# Antibody variants against a bacterial LprI domain

The target is a bacterial lysozyme inhibitor LprI N-terminal domain-containing protein.

Target sequence: MTLDEAKAEGQRWLDYLDRQKEKSIAIQQLAADRRQGKCDADEGRRRLSAIDDRCSVTVYDGARLAEAVALLIRS

Starting Fv, numbered sequentially along each chain (H: heavy, L: light): VH: EVQLVESGGGLVQPGGSLRLSCAASGFTLQPYFMHWVRQAPGKGLEWVASIFALFSRTSYADSVKGRFTISADTSKNTAYLQMNSLRAEDTAVYYCARGDFDPSSGYLANYLDYWGQGTLVTVSS VL: DIQMTQSPSSLSASVGDRVTITCRASQSINNNLAWYQQKPGSAPSLLIYSASTLQSGVPSRFSGSRSGTDFTLTISSLQPEDFATYYCQQTGLGPVPTFGQGTKVEIK

In silico complex, binder last:
Amino acid sequence: MTLDEAKAEGQRWLDYLDRQKEKSIAIQQLAADRRQGKCDADEGRRRLSAIDDRCSVTVYDGARLAEAVALLIRS
Amino acid sequence: EVQLVESGGGLVQPGGSLRLSCAASGFTLQPYFMHWVRQAPGKGLEWVASIFALFSRTSYADSVKGRFTISADTSKNTAYLQMNSLRAEDTAVYYCARGDFDPSSGYLANYLDYWGQGTLVTVSS
Amino acid sequence: DIQMTQSPSSLSASVGDRVTITCRASQSINNNLAWYQQKPGSAPSLLIYSASTLQSGVPSRFSGSRSGTDFTLTISSLQPEDFATYYCQQTGLGPVPTFGQGTKVEIK
């Protein structure tokens, strides 16, 4: 693994963390909208599916991240 | 032996500032999440802030965002919490803790395997 | 943020009792849950991670389990050193550890 590849792997992991935070925030907002009657059950299911689709596209490889971290510490 | 030692707590007036330190020994802090967790007198644990120094990644609880800054100096193997615009509700024992890094399980390195002894911050007029 | 609802808030028990503490997550966190013990005047210490894996040095009378978003800490036979406050923590979604409010286990 090159140094550039290690940095890219770190960025994929950071993107994954950002998507998980975005997912949590969106789920909280949907729950609030449901409690306030701003969104019915059918719309709620549709919005939840859209949240999952949007936030599940970023993927990282745990083994490659471990290798990347080891390389970056040594640099 | 892994150790975390907090320092910098004390008595401060509302609106004041303090800087907490977390000196780490027995490991290098770069490949770990370092966290600040606070506990108000007689209350439960509240996460405050986290840093992953290797990628300069920080995050904050909403209650402290804009007022507190977490940082690390890897040459001193030390994490810091700069606390500005302090309020009475910030009164707590502040712990630093290490989150183990396990990339194969996702970001599940947020369980806190080592804790410091804590440092007391009292915000009172 | 994921809310962790811990129950009971406190309980009284005798040495030798079986003690059960529960923690519910507001959304799915898979097995990304830890349990901590805190004795008066001390920092918390890790008991269990990944819902059911005991940390090194933790006695086998402690166990953890999961059913959906419900997590359970069990002490099979309470010992004098187990009177403490116990916290659950979600470890999973993003860098934001979220704690339950705690359960104080007191001597009866």
């Amino acid at each position: 693994m090159t140094l550039d590849e290690a940095k890219a792997e770190g960025q994929r992991w950071l993107d994954y963390l950002d998507r998980q935070k975005e997912k949590s925030i969106a789920i909280q907002q949907l729950a609030a909208d449901r409690r306030q009657g701003k969104c019915d059950a059918d719309e709620g299911r549709r919005r939840l599916s859209a949240i999952d689709d949007r936030c599940s596209v970023t993927v990282y490889d745990g083994a490659r991240l471990a290798e990347a971290v080891a390389l970056l510490i040594r640099s | 032996e892994v150790q975390l030692v907090e320092s910098g707590g004390g008595l401060v007036q509302p609106g004041g500032s303090l800087r907490l330190s977390c000196a780490a020994s027995g490991f290098t802090l770069q490949p770990y999440f370092m966290h600040w967790v606070r506990q108000a007198p007689g209350k439960g644990l509240e996460w405050v802030a986290s840093i992953f120094a290797l990628f300069s990644r920080t995050s904050y609880a909403d209650s402290v965002k804009g007022r507190f800054t977490i940082s690390a100096d890897t040459s001193k193997n030390t994490a810091y919490l700069q606390m500005n615009s302090l309020r009475a509700e910030d009164t707590a024992v502040y712990y630093c803790a290490r989150g183990d890094f396990d990339p194969s399980s996702g970001y599940l390195a947020n369980y806190l395997d080592y804790w410091g002894q804590g440092t007391l911050v009292t915000v009172s007029s | 943020d994921i809310q962790m609802t811990q129950s009971p808030s406190s309980l009284s028990a005798s040495v030798g009792d079986r003690v059960t503490i529960t923690c519910r997550a507001s959304q799915s966190i898979n097995n990304n849950l830890a349990w901590y013990q805190q004795k008066p005047g001390s920092a918390p210490s890790l008991l269990i991670y990944s819902a059911s894996t005991l940390q090194s040095g933790v006695p086998s009378r402690f166990s953890g389990s999961r059913s959906g978003t419900d997590f359970t800490l069990t002490i099979s036979s309470l010992q004098p050193e187990d009177f403490a406050t116990y916290y659950c923590q979600q470890t999973g979604l993003g860098p934001v550890p979220t704690f339950g409010q705690g359960t104080k286990v007191e001597i009866k």

All structures and binding effects here are computed, not measured, and may be mistaken.

## H:p.Gln30Lys + H:p.Ser104Trp + H:p.Tyr107Thr

What happens when one CDR-H1 and two CDR-H3 residues change together?

Prediction: The variant binds more weakly than the starting design, which remains the baseline. The original residues only graze the target: H:Gln30 at Ile73, H:Ser104 at Gly62, and H:Tyr107 at Gln20 and Tyr60. Tryptophan might crowd the site, but the variant cannot be placed reliably.

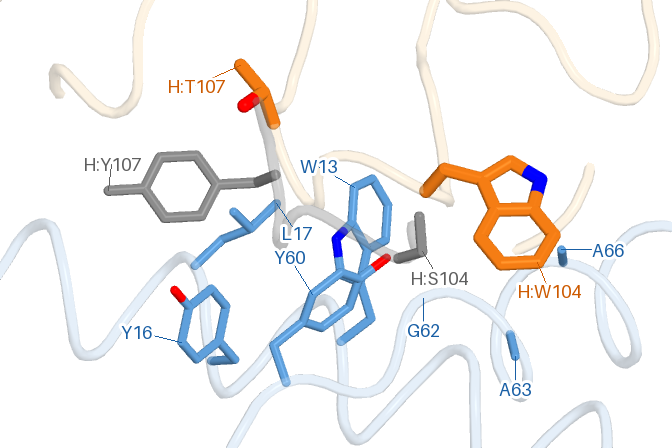
H:p.Ser104Trp + H:p.Tyr107Thr near target Trp13, Tyr60 and Gly62, with old side chains gray, new ones orange and target residues blue. Only one of the repeated predictions is pictured each time, with dashes for its possible hydrogen bonds; the text follows the consensus of the predictions, so the two can differ.

## H:p.Arg57Tyr + H:p.Pro103Asp + H:p.Ser104Asp

How does tyrosine in CDR-H2 fare alongside two aspartates in CDR-H3?

Prediction: Predicted binding is reduced, and the baseline stays. H:Arg57 normally touches target Leu14 and forms a salt bridge with Asp18, which tyrosine cannot make. H:Pro103 lies against target Gly62, Leu65 and Ala66, a nonpolar patch probably unsuited to charge. The new contacts are uncertain.

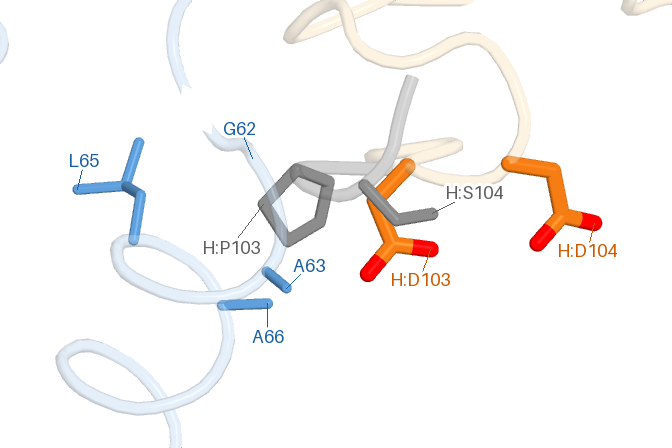
H:p.Pro103Asp + H:p.Ser104Asp beside target Gly62, Leu65 and Ala66.

## H:p.Leu54Ile

Does swapping this CDR-H2 leucine for its isomer matter?

Prediction: The mutation is computed to be unfavorable and is dropped. H:Leu54 rests on target Val69 and Leu72. Isoleucine is similarly hydrophobic but branches nearer the backbone; without a dependable pose, the loss is unexplained.

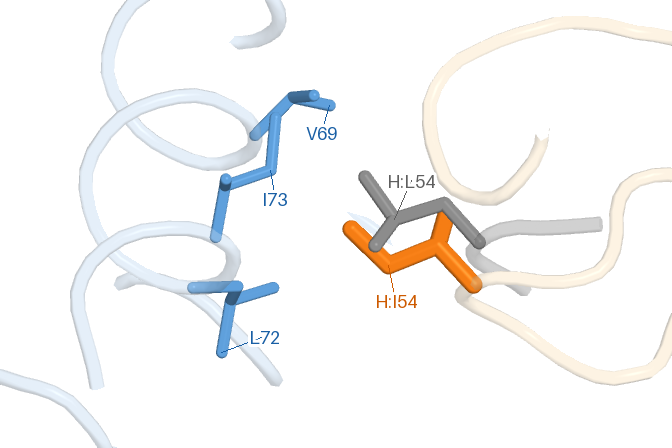
H:p.Leu54Ile with target Val69, Leu72 and Ile73.

## H:p.Pro103Asp + H:p.Ser104Asp + L:p.Asn30Gly

What if the aspartate pair accompanies a glycine in CDR-L1?

Prediction: Predicted affinity decreases sharply, so the baseline holds. L:Asn30 has no stable target contact to lose, and the variant's placement is unclear. Both variants with the aspartates lose ground, suggesting a cost to burying charge near target Leu65, though the pair is never tested alone.

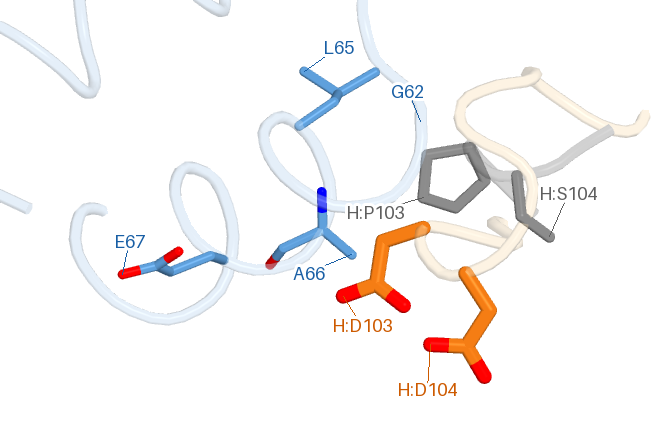
H:p.Pro103Asp + H:p.Ser104Asp, overlaid on the earlier pose, near target Leu65, Ala66 and Glu67.

## H:p.Phe52Tyr + H:p.Phe101Val + H:p.Gly106Gln

What follows from altering two phenylalanines and a glycine in CDR-H2 and CDR-H3?

Prediction: This combination is predicted to weaken binding greatly and is not kept. In the baseline, H:Phe52 meets target Trp13, H:Phe101 covers Trp13, Leu65 and Val69, and the H:Gly106 backbone hydrogen-bonds to Tyr60. Valine offers less nonpolar surface and glutamine needs more room, but no trustworthy pose separates these possibilities.

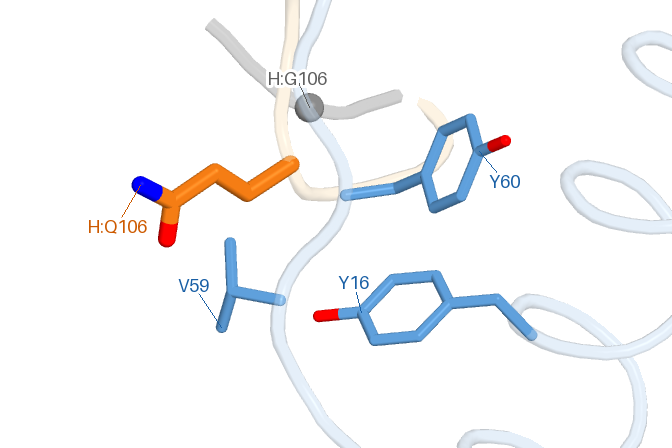
H:p.Gly106Gln near target Tyr16, Val59 and Tyr60.

## H:p.Phe52Leu

What does exchanging this CDR-H2 ring for an aliphatic side chain do?

Prediction: Predicted binding is essentially unchanged, as is the baseline. Leucine sits against target Trp13 as phenylalanine does, so the contact seems to need no aromatic ring.

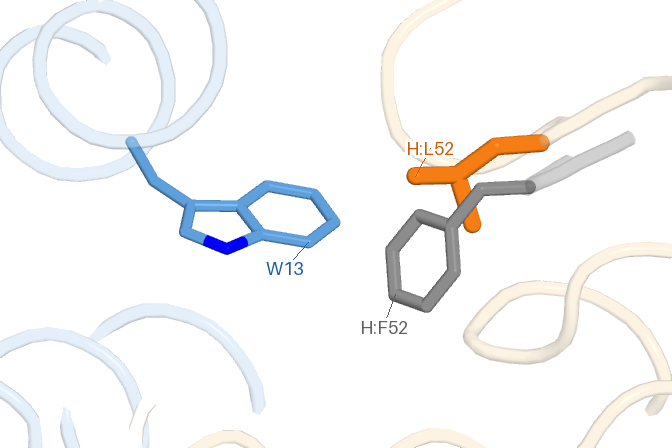
H:p.Phe52Leu beside target Trp13.

## H:p.Arg57Ile + H:p.Phe101Tyr + H:p.Tyr107Glu

How do isoleucine in CDR-H2 and tyrosine and glutamate in CDR-H3 perform together?

Prediction: The variant is predicted to bind far more weakly and is set aside. Isoleucine cannot pair with target Asp18, H:Tyr101 adds a hydroxyl to a nonpolar contact, and H:Glu107 replaces a ring with a charge. Any could contribute, since the pose is unresolved.

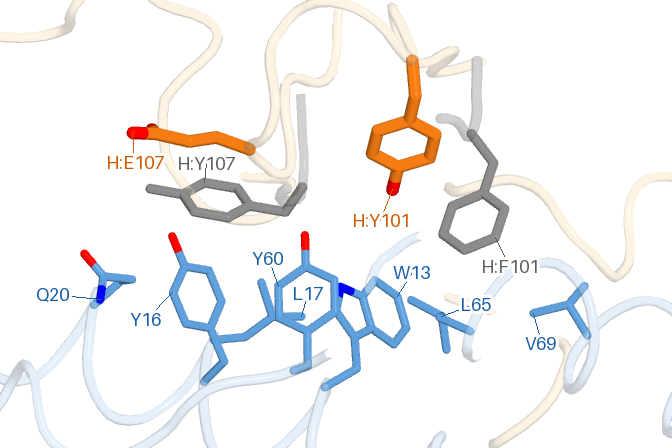
H:p.Phe101Tyr + H:p.Tyr107Glu, overlaid on the earlier pose, near target Trp13, Tyr60 and Leu65.

## H:p.Pro103Val + H:p.Ser104Asp + L:p.Gly94Leu

What about valine and aspartate in CDR-H3, with leucine in CDR-L3?

Prediction: These mutations are computed to be strongly unfavorable, leaving the baseline in place. Valine keeps H:103 nonpolar but lacks proline's backbone constraint, while leucine adds bulk where L:Gly94 just brushes target Leu17. The new contacts are unknown, and H:Asp104 is again a suspect.

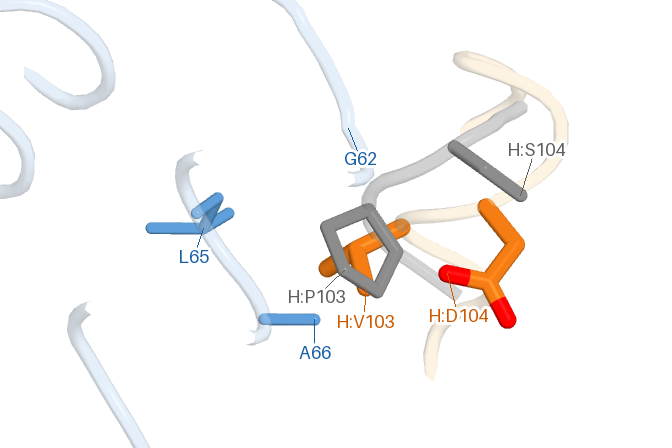
H:p.Pro103Val + H:p.Ser104Asp with target Gly62, Leu65 and Ala66.

## H:p.Phe52Leu + H:p.Leu54Ile + L:p.Gly92Asn

What happens when the two single CDR-H2 mutations join an asparagine in CDR-L3?

Prediction: Predicted affinity increases, and this becomes the baseline. H:Leu52 retains target Trp13, H:Ile54 retains Val69 and Leu72, and neighboring H:Phe55 now reaches Leu65. Neither residue at L:92 has a lasting target contact. Alone, the CDR-H2 mutations are computed to be neutral and unfavorable, respectively, so the gain may reflect joint repacking or an indirect effect of L:Asn92.

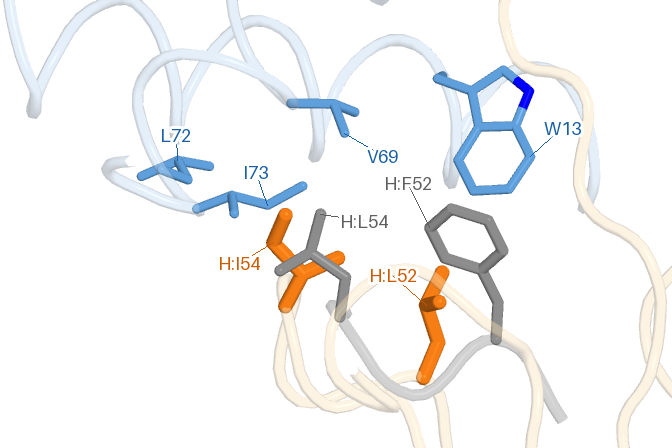
H:p.Phe52Leu + H:p.Leu54Ile with target Trp13, Val69 and Leu72.

## H:p.Leu108Asn

What does a polar replacement for this CDR-H3 leucine do?

Prediction: The mutation is predicted to strengthen binding and enters the baseline. H:Leu108 touches target Leu17, whereas asparagine has no steady partner. Meanwhile H:Phe55 picks up contact with target Leu14. The loops may settle differently, but the local contacts do not explain the gain.

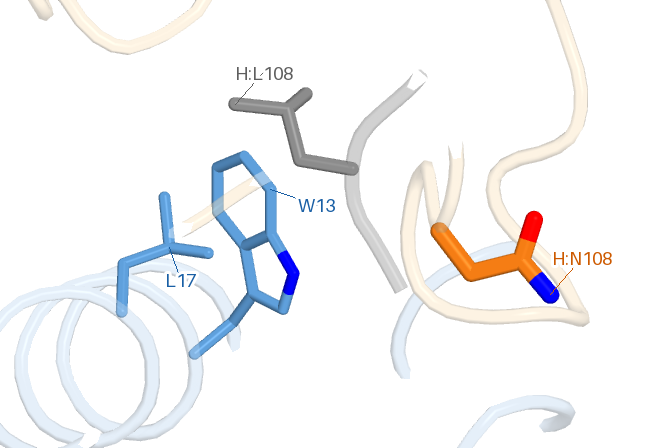
H:p.Leu108Asn near target Trp13 and Leu17.

## H:p.Pro31Tyr + H:p.Ile54Leu + H:p.Ser105Pro

What if CDR-H1 loses a proline, CDR-H3 gains one, and H:54 returns to leucine?

Prediction: Predicted binding is greatly reduced, and none is carried forward. In the baseline, H:Pro31 contacts target Ile73 and the H:Ser105 backbone hydrogen-bonds to Tyr60. Moving prolines could reshape both loops, while leucine already fits in the starting design. No reliable pose settles the cause.

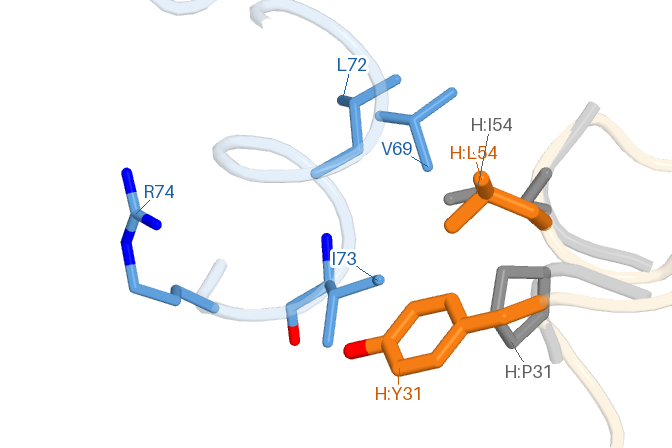
H:p.Pro31Tyr + H:p.Ile54Leu, overlaid on the earlier pose, near target Val69, Leu72 and Ile73.

## H:p.Pro103Leu

How does leucine compare with proline at this CDR-H3 position?

Prediction: The variant is predicted to bind more weakly, so proline stays. Leucine keeps target Leu65 and Ala66 but loses Val69, and L:Pro95 parts from target Ser24. Hydrophobicity seems insufficient here; proline may hold the loop in shape.

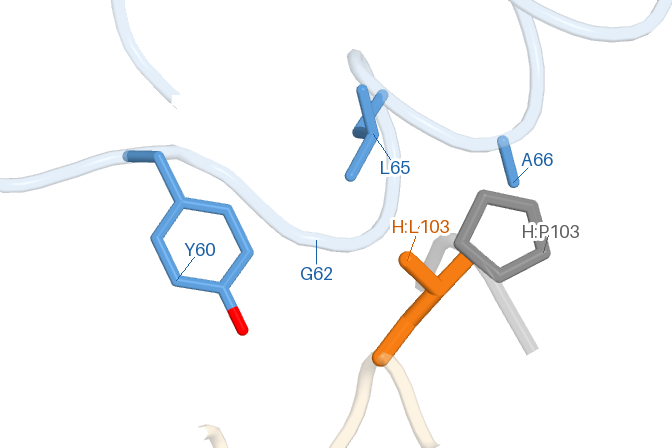
H:p.Pro103Leu, with the old binder overlaid on the new pose, beside target Leu65 and Ala66.

## H:p.Gly106Phe

What does an aromatic ring do in place of this CDR-H3 glycine?

Prediction: Predicted affinity decreases, and glycine is retained. The baseline's H:Gly106 backbone hydrogen-bonds to target Trp13. Phenylalanine gives up that bond and leans on Val59 and Tyr60, suggesting that its bulk shifts the loop.

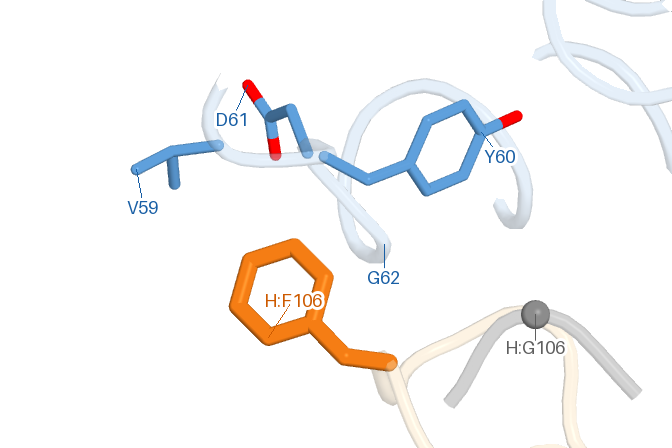
H:p.Gly106Phe, with the old binder overlaid on the new pose, beside target Val59 and Tyr60.

## H:p.Tyr107Phe + L:p.Gln27Ser + L:p.Pro95Tyr

What results from changing CDR-H3, CDR-L1 and CDR-L3 at once?

Prediction: The set is computed to be unfavorable, and the baseline stands. H:Tyr107 contacts target Trp13, but phenylalanine only skims Tyr60. L:Gln27 hydrogen-bonds to target Ser24 and touches Ile27, while the shorter serine scarcely reaches Gln28. L:Tyr95 extends proline's contact with target Ser24 to Gln20 and Lys21, apparently without offsetting those losses.

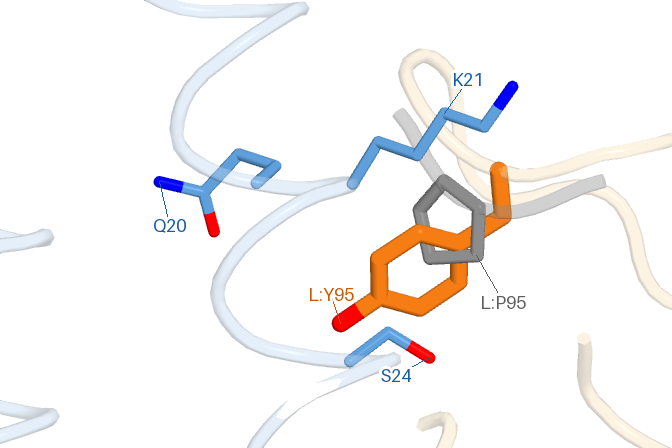
L:p.Pro95Tyr with target Gln20, Lys21 and Ser24.

## H:p.Phe33Met + H:p.Ile54Val + H:p.Gly106Ala

How does one nonpolar substitution in each heavy-chain CDR fare?

Prediction: Predicted binding is about the same, and the baseline is kept. H:Met33 loses the contact with target Trp13, H:Val54 holds Leu72 but not Val69, and H:Ala106 trades the Trp13 hydrogen bond for glancing contact with Tyr16 and Tyr60. A new hydrogen bond from L:Gln27 to the target Ser24 backbone may compensate.

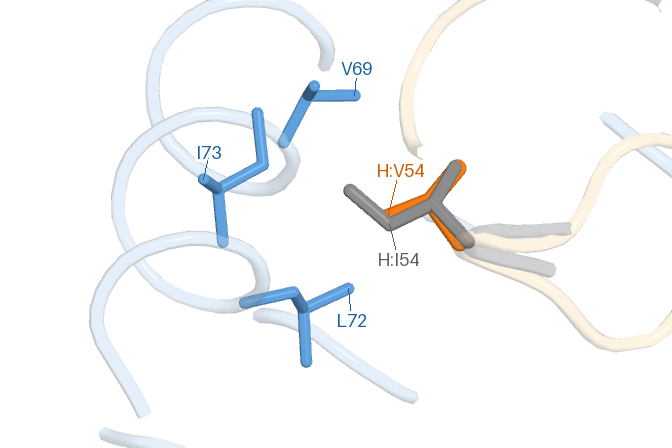
H:p.Ile54Val near target Val69, Leu72 and Ile73.

## H:p.Asp100Pro + H:p.Ser105Phe + H:p.Gly106Ser

What happens when proline, phenylalanine and serine enter CDR-H3 together?

Prediction: Predicted binding is improved, and all three join the baseline. H:Ser106 replaces glycine's bond to target Trp13 with contact at Leu65 and a hydrogen bond to the Ala66 backbone. H:Phe105 loses serine's backbone bond to target Tyr60 and has no stable partner; neither residue at H:100 has one.

H:Pro103 leaves target Leu65 and Ala66, while L:Gln27 gains a bond to the Ser24 backbone and L:Pro95 reaches Lys21. The loop appears to reseat, perhaps stiffened by H:Pro100, but no single mutation can take the credit.

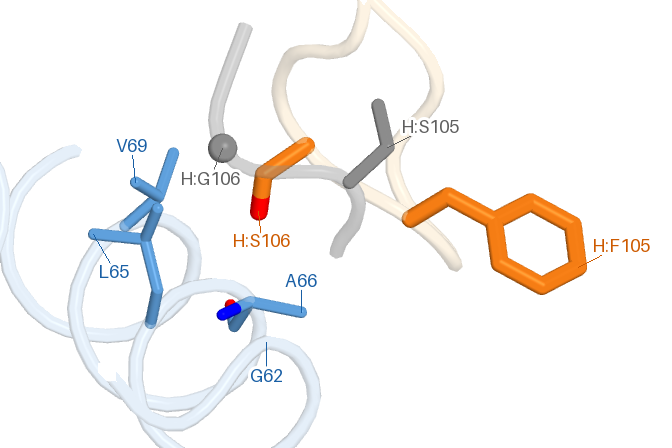
H:p.Ser105Phe + H:p.Gly106Ser, with the old binder overlaid on the new pose, near target Leu65 and Ala66.

## What does this target want from a binder?

The best design carries H:p.Phe52Leu + H:p.Leu54Ile + H:p.Asp100Pro + H:p.Ser105Phe + H:p.Gly106Ser + H:p.Leu108Asn + L:p.Gly92Asn. It is predicted to bind far more tightly than the start, with a confidently modelled interface.

Final sequence: VH: EVQLVESGGGLVQPGGSLRLSCAASGFTLQPYFMHWVRQAPGKGLEWVASILAIFSRTSYADSVKGRFTISADTSKNTAYLQMNSLRAEDTAVYYCARGPFDPSFSYNANYLDYWGQGTLVTVSS VL: DIQMTQSPSSLSASVGDRVTITCRASQSINNNLAWYQQKPGSAPSLLIYSASTLQSGVPSRFSGSRSGTDFTLTISSLQPEDFATYYCQQTNLGPVPTFGQGTKVEIK

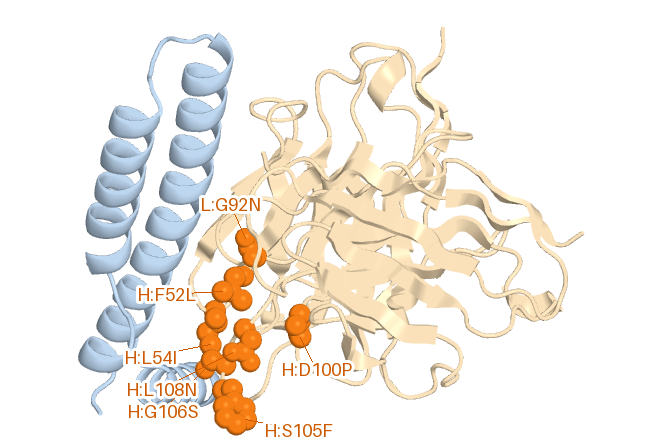
The final complex, with the target pale blue, the binder pale orange and side chains differing from the start as orange spheres.

The predictions favor nonpolar coverage of the target's helical face at Trp13, Leu65, Val69, Leu72 and Ile73. H:Phe55 spans most of it. H:Phe33, H:Leu52 and H:Tyr107 meet Trp13, H:Ile54 and H:Phe101 meet Val69, and H:Pro31 meets Ile73. Leucine or phenylalanine serves at H:52, while the preferred aliphatic residue at H:54 depends on context.

Around this core, the favored design has H:Arg57 paired with target Asp18, L:Gln27 hydrogen-bonded to Ser24, and L:Pro95 against Gln20, Lys21 and Ser24. Framework H:Lys65 remains near target Lys21, a possible repulsion left untested.

In CDR-H3, the predictions favor proline at H:103 and a small residue at H:106, with serine able to bond to the target backbone. They argue against bulk at H:106 and, less certainly because those mutations come only in combinations, against aspartate at H:103 or H:104 and against replacing H:Arg57, H:Phe101 or H:Tyr107.